# Substitutions in a nanobody modelled against AlpA

The target, the putative DNA-binding transcriptional regulator AlpA from Nesterenkonia (possibly one domain of it): MEAENLPPLMTTKQVSELTGIPEGSLKYFRHRGHGGPRSFALTPRAIRYSRESVLEWISERMQADEQISA

The starting nanobody: QVQLVESGGGLVQAGGSLRLSCAASGNISPINLWGWYRQTPGSQRELVATIFLYNPNDAGNTNYVDSVKGRFTISGDNAKNTVYLQMSSLKPEDTAVYYCNLKGFLPGSARFRDYWGQGTQVTVSS

Here is the predicted structure of the unmutated complex.
Amino acid sequence: MEAENLPPLMTTKQVSELTGIPEGSLKYFRHRGHGGPRSFALTPRAIRYSRESVLEWISERMQADEQISA
Amino acid sequence: QVQLVESGGGLVQAGGSLRLSCAASGNISPINLWGWYRQTPGSQRELVATIFLYNPNDAGNTNYVDSVKGRFTISGDNAKNTVYLQMSSLKPEDTAVYYCNLKGFLPGSARFRDYWGQGTQVTVSS
């Protein structure tokens, strides 16, 4: 999947393909409320991740090896 | 294999300006985090600024250490695989070796590659 053309709302499968996180793990993170990109219910049966939330999560992981000291 | 080459360092008087550049050779991912770090003798390398690039049409998300906010500007040109640090209102305490860092995200694995340049000296005299 090309990062430059990510859809504005991503399915769990699309997030899994981008991040390498198995769909089952993404479901687990949703259930416990933390650990992965943030999601929401677009409808009762349709879980979605905003492109911005996915990219923010990626950015945070890339920055985790650094400290910005005050 | 990616190689980073910094340029633009040198000697400048306090209050002056310099523009650092860092160009990456080779293939880099479209999602990447660029950083400028600096180090003085006897100290650990410290972060100065980052820019997260993921879309050619966005300026990217930037972060700065408090001591440089309002004086330094990080920017990127994803088409040229290049990041810049515009340094203005330079102070003697900005004297350091400045290093470029690139973290390129690897889609499909939630991993990234981490690259460093050799550094460029910036010396600010009063």

Residues are numbered sequentially along each chain, not by an antibody scheme. All structures and outcomes below are model predictions, plausible but untested by experiment.

The site centred on a target helix carrying L55, I58, S59 and M62, flanked by A3 and E4 near the N-terminus, by L18 and T19, and by the acidic D65 and E66. The binder's F52, Y54, F105 and F112 lay against this helix, its G108 and A110 formed backbone hydrogen bonds with target L18 and T19, and its K103 made a salt bridge with target E66.

Each mutant was built on, and compared with, the best design so far, called the parent sequence. Substitutions always refer to the binder.

## The CDR loops across the helical face

With I31->K + F52->S + G108->L, the modelled interface deteriorated. In the parent, I31 in CDR1 touched target A3, F52 in CDR2 covered target L55, I58, S59 and M62, and G108 in CDR3 bonded to the backbone of target L18. The mutant could not be placed reliably. Serine would leave a hydrophobic patch uncovered and leucine would restrict a glycine backbone, but no single cause could be identified.

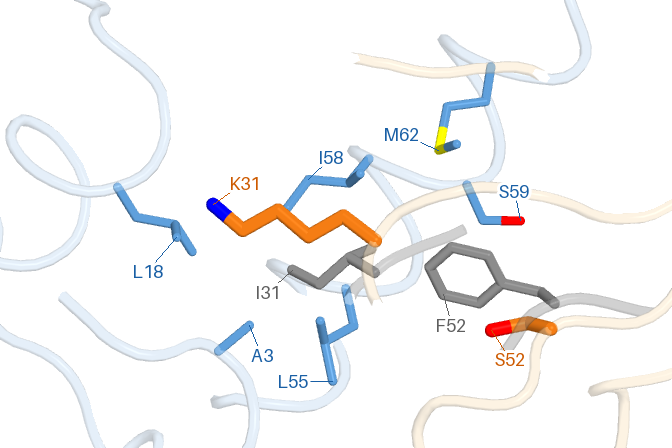
I31->K and F52->S laid onto the parent's pose near target A3, L55, I58 and M62, with old side chains gray, new ones orange and target residues blue. Each close-up shows one of several predicted models, with close polar atoms joined by dashes; the text counts only contacts that most of the models share.

The predicted effect of P56->K + F112->L was also negative. P56 in CDR2 had rested against target E4, and F112 in CDR3 against target M62. Although lysine might complement a glutamate, the pair of substitutions removed both a rigid loop residue and an aromatic ring, and no dependable binding mode emerged.

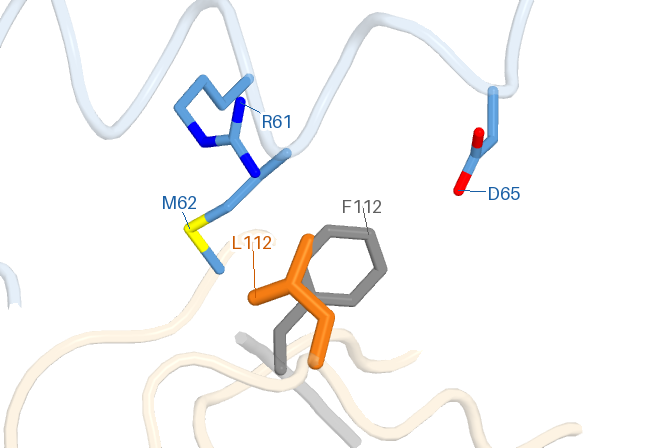
F112->L superposed on the parent's pose, beside target R61, M62 and D65.

Y54->M + P107->R + G108->S made the modelled interface worse. Y54 in CDR2 had leaned on target L55, while P107 only grazed target M1 and L18, and G108 bonded to the L18 backbone. The mutant's position was uncertain. Replacing adjacent proline and glycine residues may have reshaped CDR3, though the loss of the tyrosine could equally have mattered.

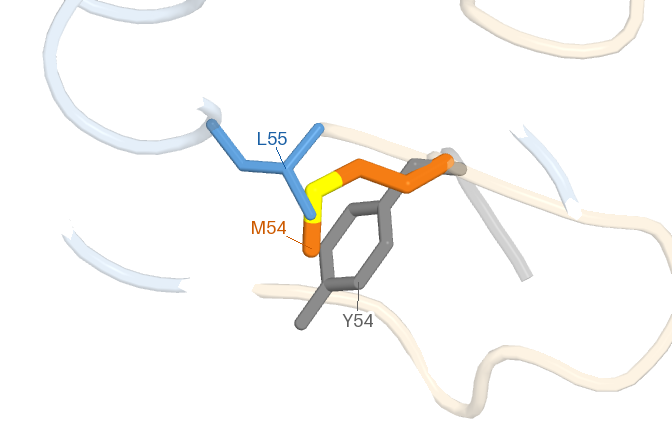
Y54->M superposed on the parent's pose, next to target L55.

## CDR3 between target L18 and M62

G104->Y improved the modelled interface greatly and was carried forward. Like the glycine, the tyrosine made only marginal contact with target M62, and elsewhere binder I31 gained contact with target L55. These contacts did not explain so large an effect. One possibility is that replacing a flexible glycine steadied CDR3.

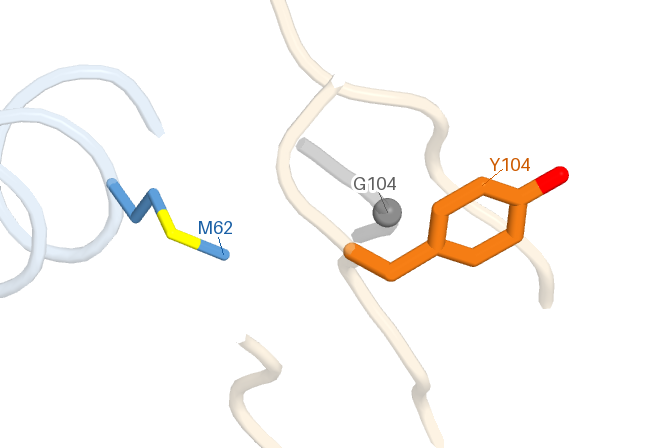
G104->Y beside target M62.

F112->L, now tested alone, had a strongly negative predicted effect. The phenylalanine had lain against target M62 and D65, whereas leucine hardly reached M62 and E66. Binder F105 gained contact with target R61 but left L18 and T19, and binder P30 left target A3. A broad ring, well suited to lying along methionine, therefore seemed to help seat the whole loop.

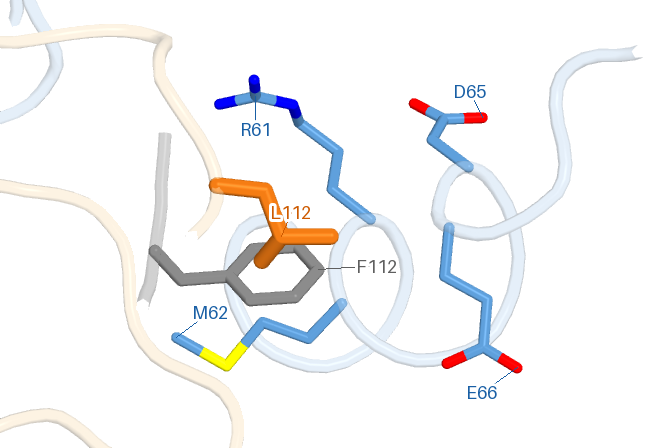
F112->L among target R61, M62, D65 and E66.

The modelled interface deteriorated sharply with F52->L + F105->M. Leucine kept the contacts of F52 with target L55 and S59. Methionine kept only I58 from the target L18, T19 and I58 patch that F105 had spanned, although binder I31 reached L18. Reduced coverage of this patch was a plausible cause, but the two substitutions were not separated.

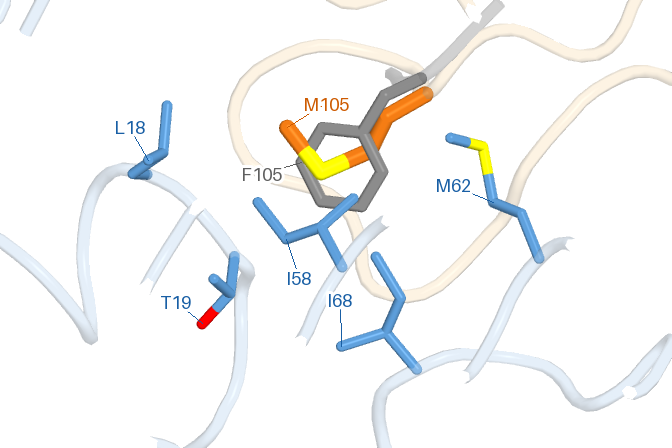
F105->M near target L18, T19, I58 and M62.

For Y54->S + F112->L, the predicted effect was again strongly negative. In this parent, Y54 hydrogen-bonded to the backbone of target A3, E4 and L6 and nestled against L6, R51 and L55. The short serine retained only L55, and L112 scarcely met target M62 and D65. Binder F105 and G108 both lost hold of target L18, despite new contacts from binder F52, P56 and F105 to target I58, E4 and R61, respectively. Because F112->L was damaging by itself, the cost of Y54->S remained unknown.

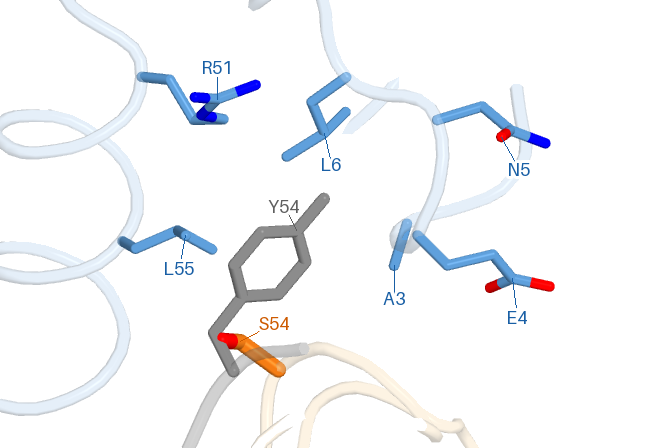
Y54->S with target A3, E4, L6, R51 and L55.

Y104->V + F105->K + F112->V caused a large deterioration of the modelled interface. No credible pose remained once these aromatic residues were gone: Y104 at the edge of target M62, F105 over L18, T19 and I58, and F112 over M62 and D65. Lysine would bring a charge to a largely nonpolar patch and valine has little reach, so several causes may have combined.

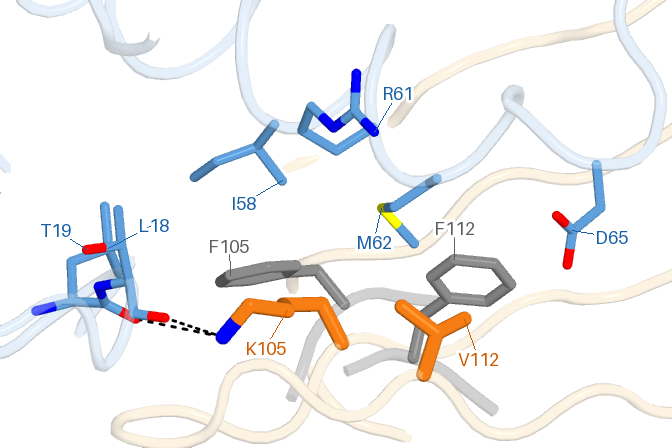
F105->K and F112->V near target L18, T19, I58, M62 and D65.

F105->L + F112->Y likewise had a large negative predicted effect. L105 held target L18 but gave up T19 and I58. Y112 kept target M62, extended to E66 and Q67, and hydrogen-bonded to D65, to the E66 backbone and, through its own backbone, to Q67. These polar bonds may not have repaid the lost packing, especially on a surface where water competes for them.

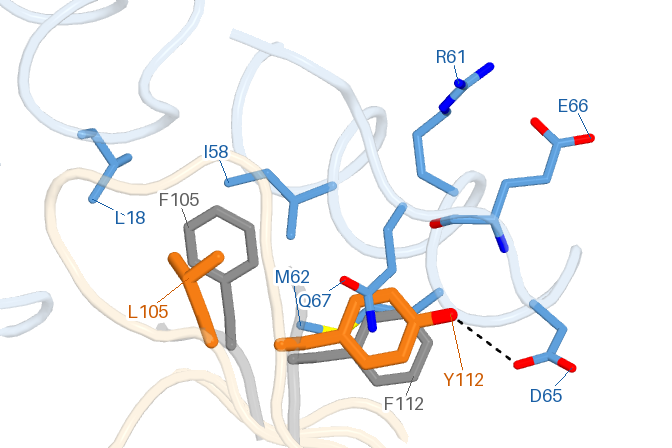
F105->L and F112->Y with target L18, I58, M62, D65, E66 and Q67.

With F105->L + A110->G + F112->Y, the modelled interface improved, and this mutant became the parent sequence. A110 had bonded backbone to backbone with target T19, and G110 extended this pairing to I68 and S69. L105 again touched only target L18, while Y112 lay against M62, D65, E66 and I68 and bonded to the E66 backbone. Binder I31 and F52 picked up target L18 and I58, and binder K103 gained a salt bridge with target D65.

Only A110->G distinguished this mutant from the previous one, so it accounted for the reversal in this background. Glycine's small size and conformational freedom probably let the target's C-terminal tail approach the loop.

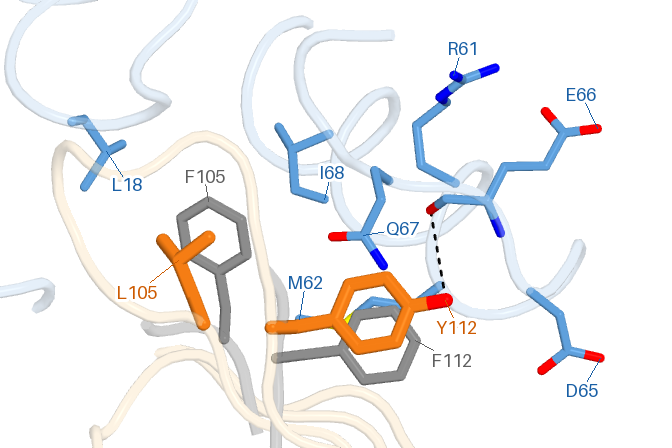
F105->L and F112->Y with target L18, M62, D65, E66 and I68.

S109->R left the modelled interface essentially unchanged and was not retained. Serine and arginine both merely brushed target T19 and G20, suggesting that this side chain faced mostly solvent.

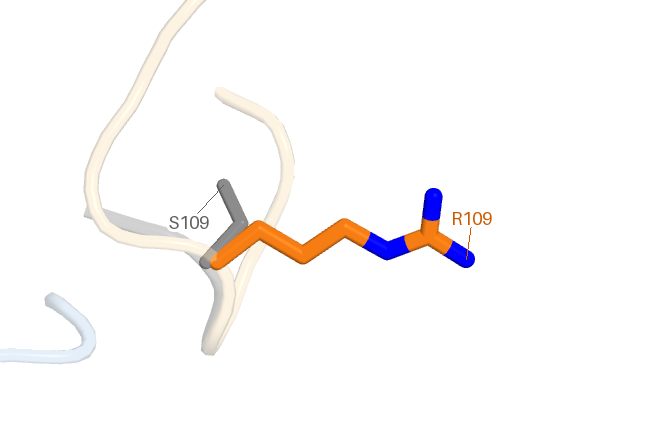
S109->R, with no target residue near enough to be drawn.

## CDR2 beside target E4, R51 and E52

The predicted effect of N55->K was neutral, and the parent sequence stayed in place. Lysine made fuller contact with target E4 than asparagine had, and binder Y112 gained packing and a hydrogen bond with target Q67. No salt bridge to E4 appeared, so the opposite charges seemed to offer little.

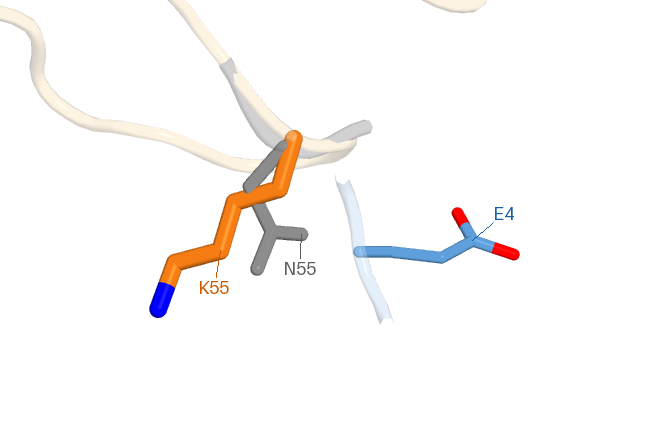
N55->K next to target E4.

N55->K + N57->Y had a positive predicted effect, and both substitutions were carried forward. N57 had made no persistent contact, but Y57 lay against target R51 and hydrogen-bonded to R51 and E52. Tyrosine suits such a pair, offering a flat ring to the arginine and a hydroxyl to the charged groups. Binder Y54 gained bonds to the backbone of target A3 and L6, binder P30 reached target E4, and binder I31 left target A3. Since K55 was neutral alone and here had no lasting target contact, the gain most likely came from Y57.

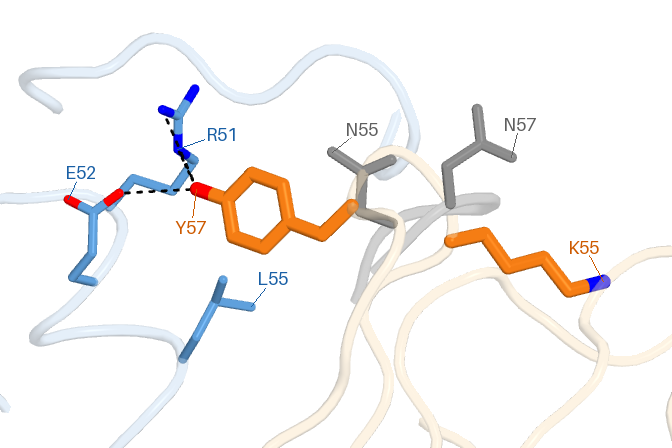
N55->K and N57->Y, with the old binder laid onto the new pose, near target R51, E52 and L55.

## Around the acidic residues D65 and E4 of the target

The modelled interface deteriorated severely with K103->D + D114->T. In CDR3, K103 had rested on target M62 and paired with D65, while D114 sat close to that same negative charge. The mutant had no trustworthy pose. Threonine should have eased the repulsion, so the likelier cause was the charge reversal at position 103, although it was not tested alone.

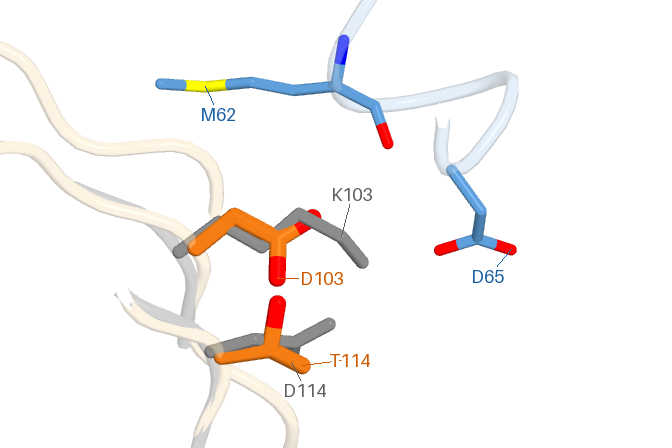
K103->D and D114->T superposed on the parent's pose, near target M62 and D65.

D114->E made no appreciable difference to the modelled interface and was set aside. Glutamate preserved the like charge near target D65. Binder K103 gained a bond to the target M62 backbone and binder Y112 engaged target Q67, while binder I31 lost target I58, with no evident net benefit.

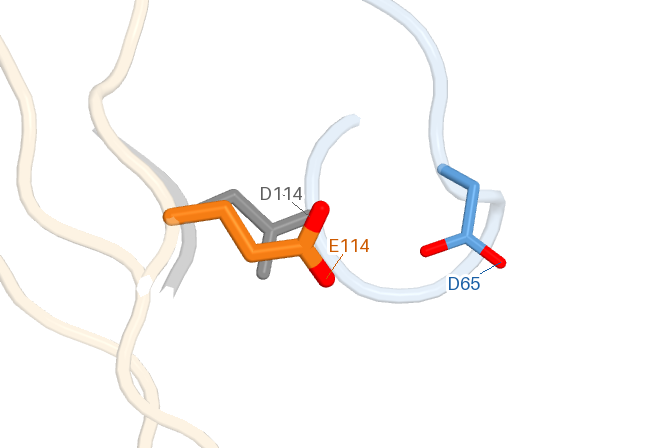
D114->E near target D65.

P30->E + R111->T + Y112->N had a strongly negative predicted effect. In CDR1, E30 kept the proline's contacts with target A3 and E4 but put a negative charge beside E4. T111 lost the arginine's contact with target Q67. N112 kept only target M62, surrendering E66, I68 and the bond to the E66 backbone. Binder I31 and F52 gained target A3 and M62, apparently too little to compensate. The decline fitted the earlier cost of losing the ring at 112, but all three substitutions could have contributed.

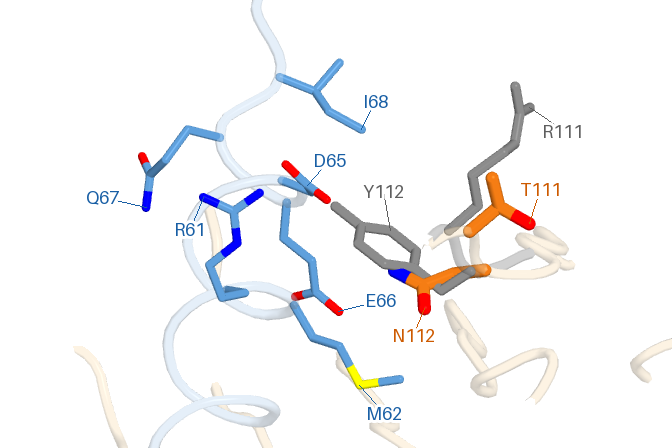
R111->T and Y112->N with target M62, D65, E66, Q67 and I68.

## The interface as a whole

The best design carried N55->K + N57->Y + G104->Y + F105->L + A110->G + F112->Y. Its interface was modelled with confidence and was predicted to be far better than that of the start.

Its sequence: QVQLVESGGGLVQAGGSLRLSCAASGNISPINLWGWYRQTPGSQRELVATIFLYKPYDAGNTNYVDSVKGRFTISGDNAKNTVYLQMSSLKPEDTAVYYCNLKYLLPGSGRYRDYWGQGTQVTVSS

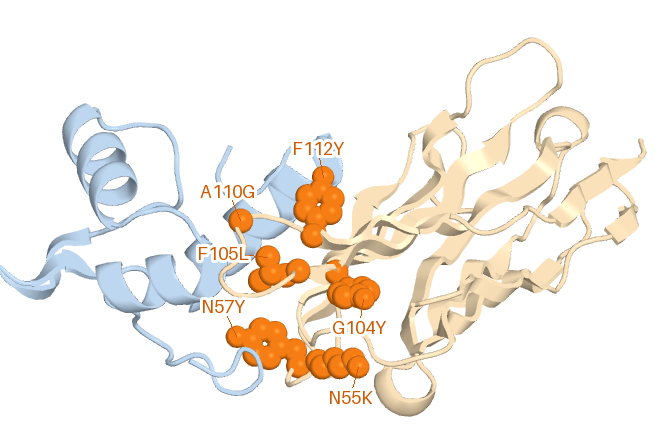
The final complex, with the target pale blue, the binder pale orange and side chains that differ from the start as orange spheres.

The predictions favored nonpolar cover for target L18, L55, I58 and M62, supplied by binder I31, L33, F52 and L105, together with an aromatic ring at 112 over M62. They favored tyrosines that both pack and hydrogen-bond, Y54 at the target's N-terminal backbone and Y57 at R51 and E52. In CDR3, the preferred design had tyrosine at 104, glycines at 108 and 110 pairing with target backbone, and lysine at 103 facing target D65.

The predictions argued against shrinking the side chain at 112, and against L105 with Y112 unless G110 accompanied them. Less certainly, they disfavored acidic residues at 103 or 30, beside target D65 and E4. Adding positive charge at 55 or 109, or lengthening the acid at 114, brought no predicted gain.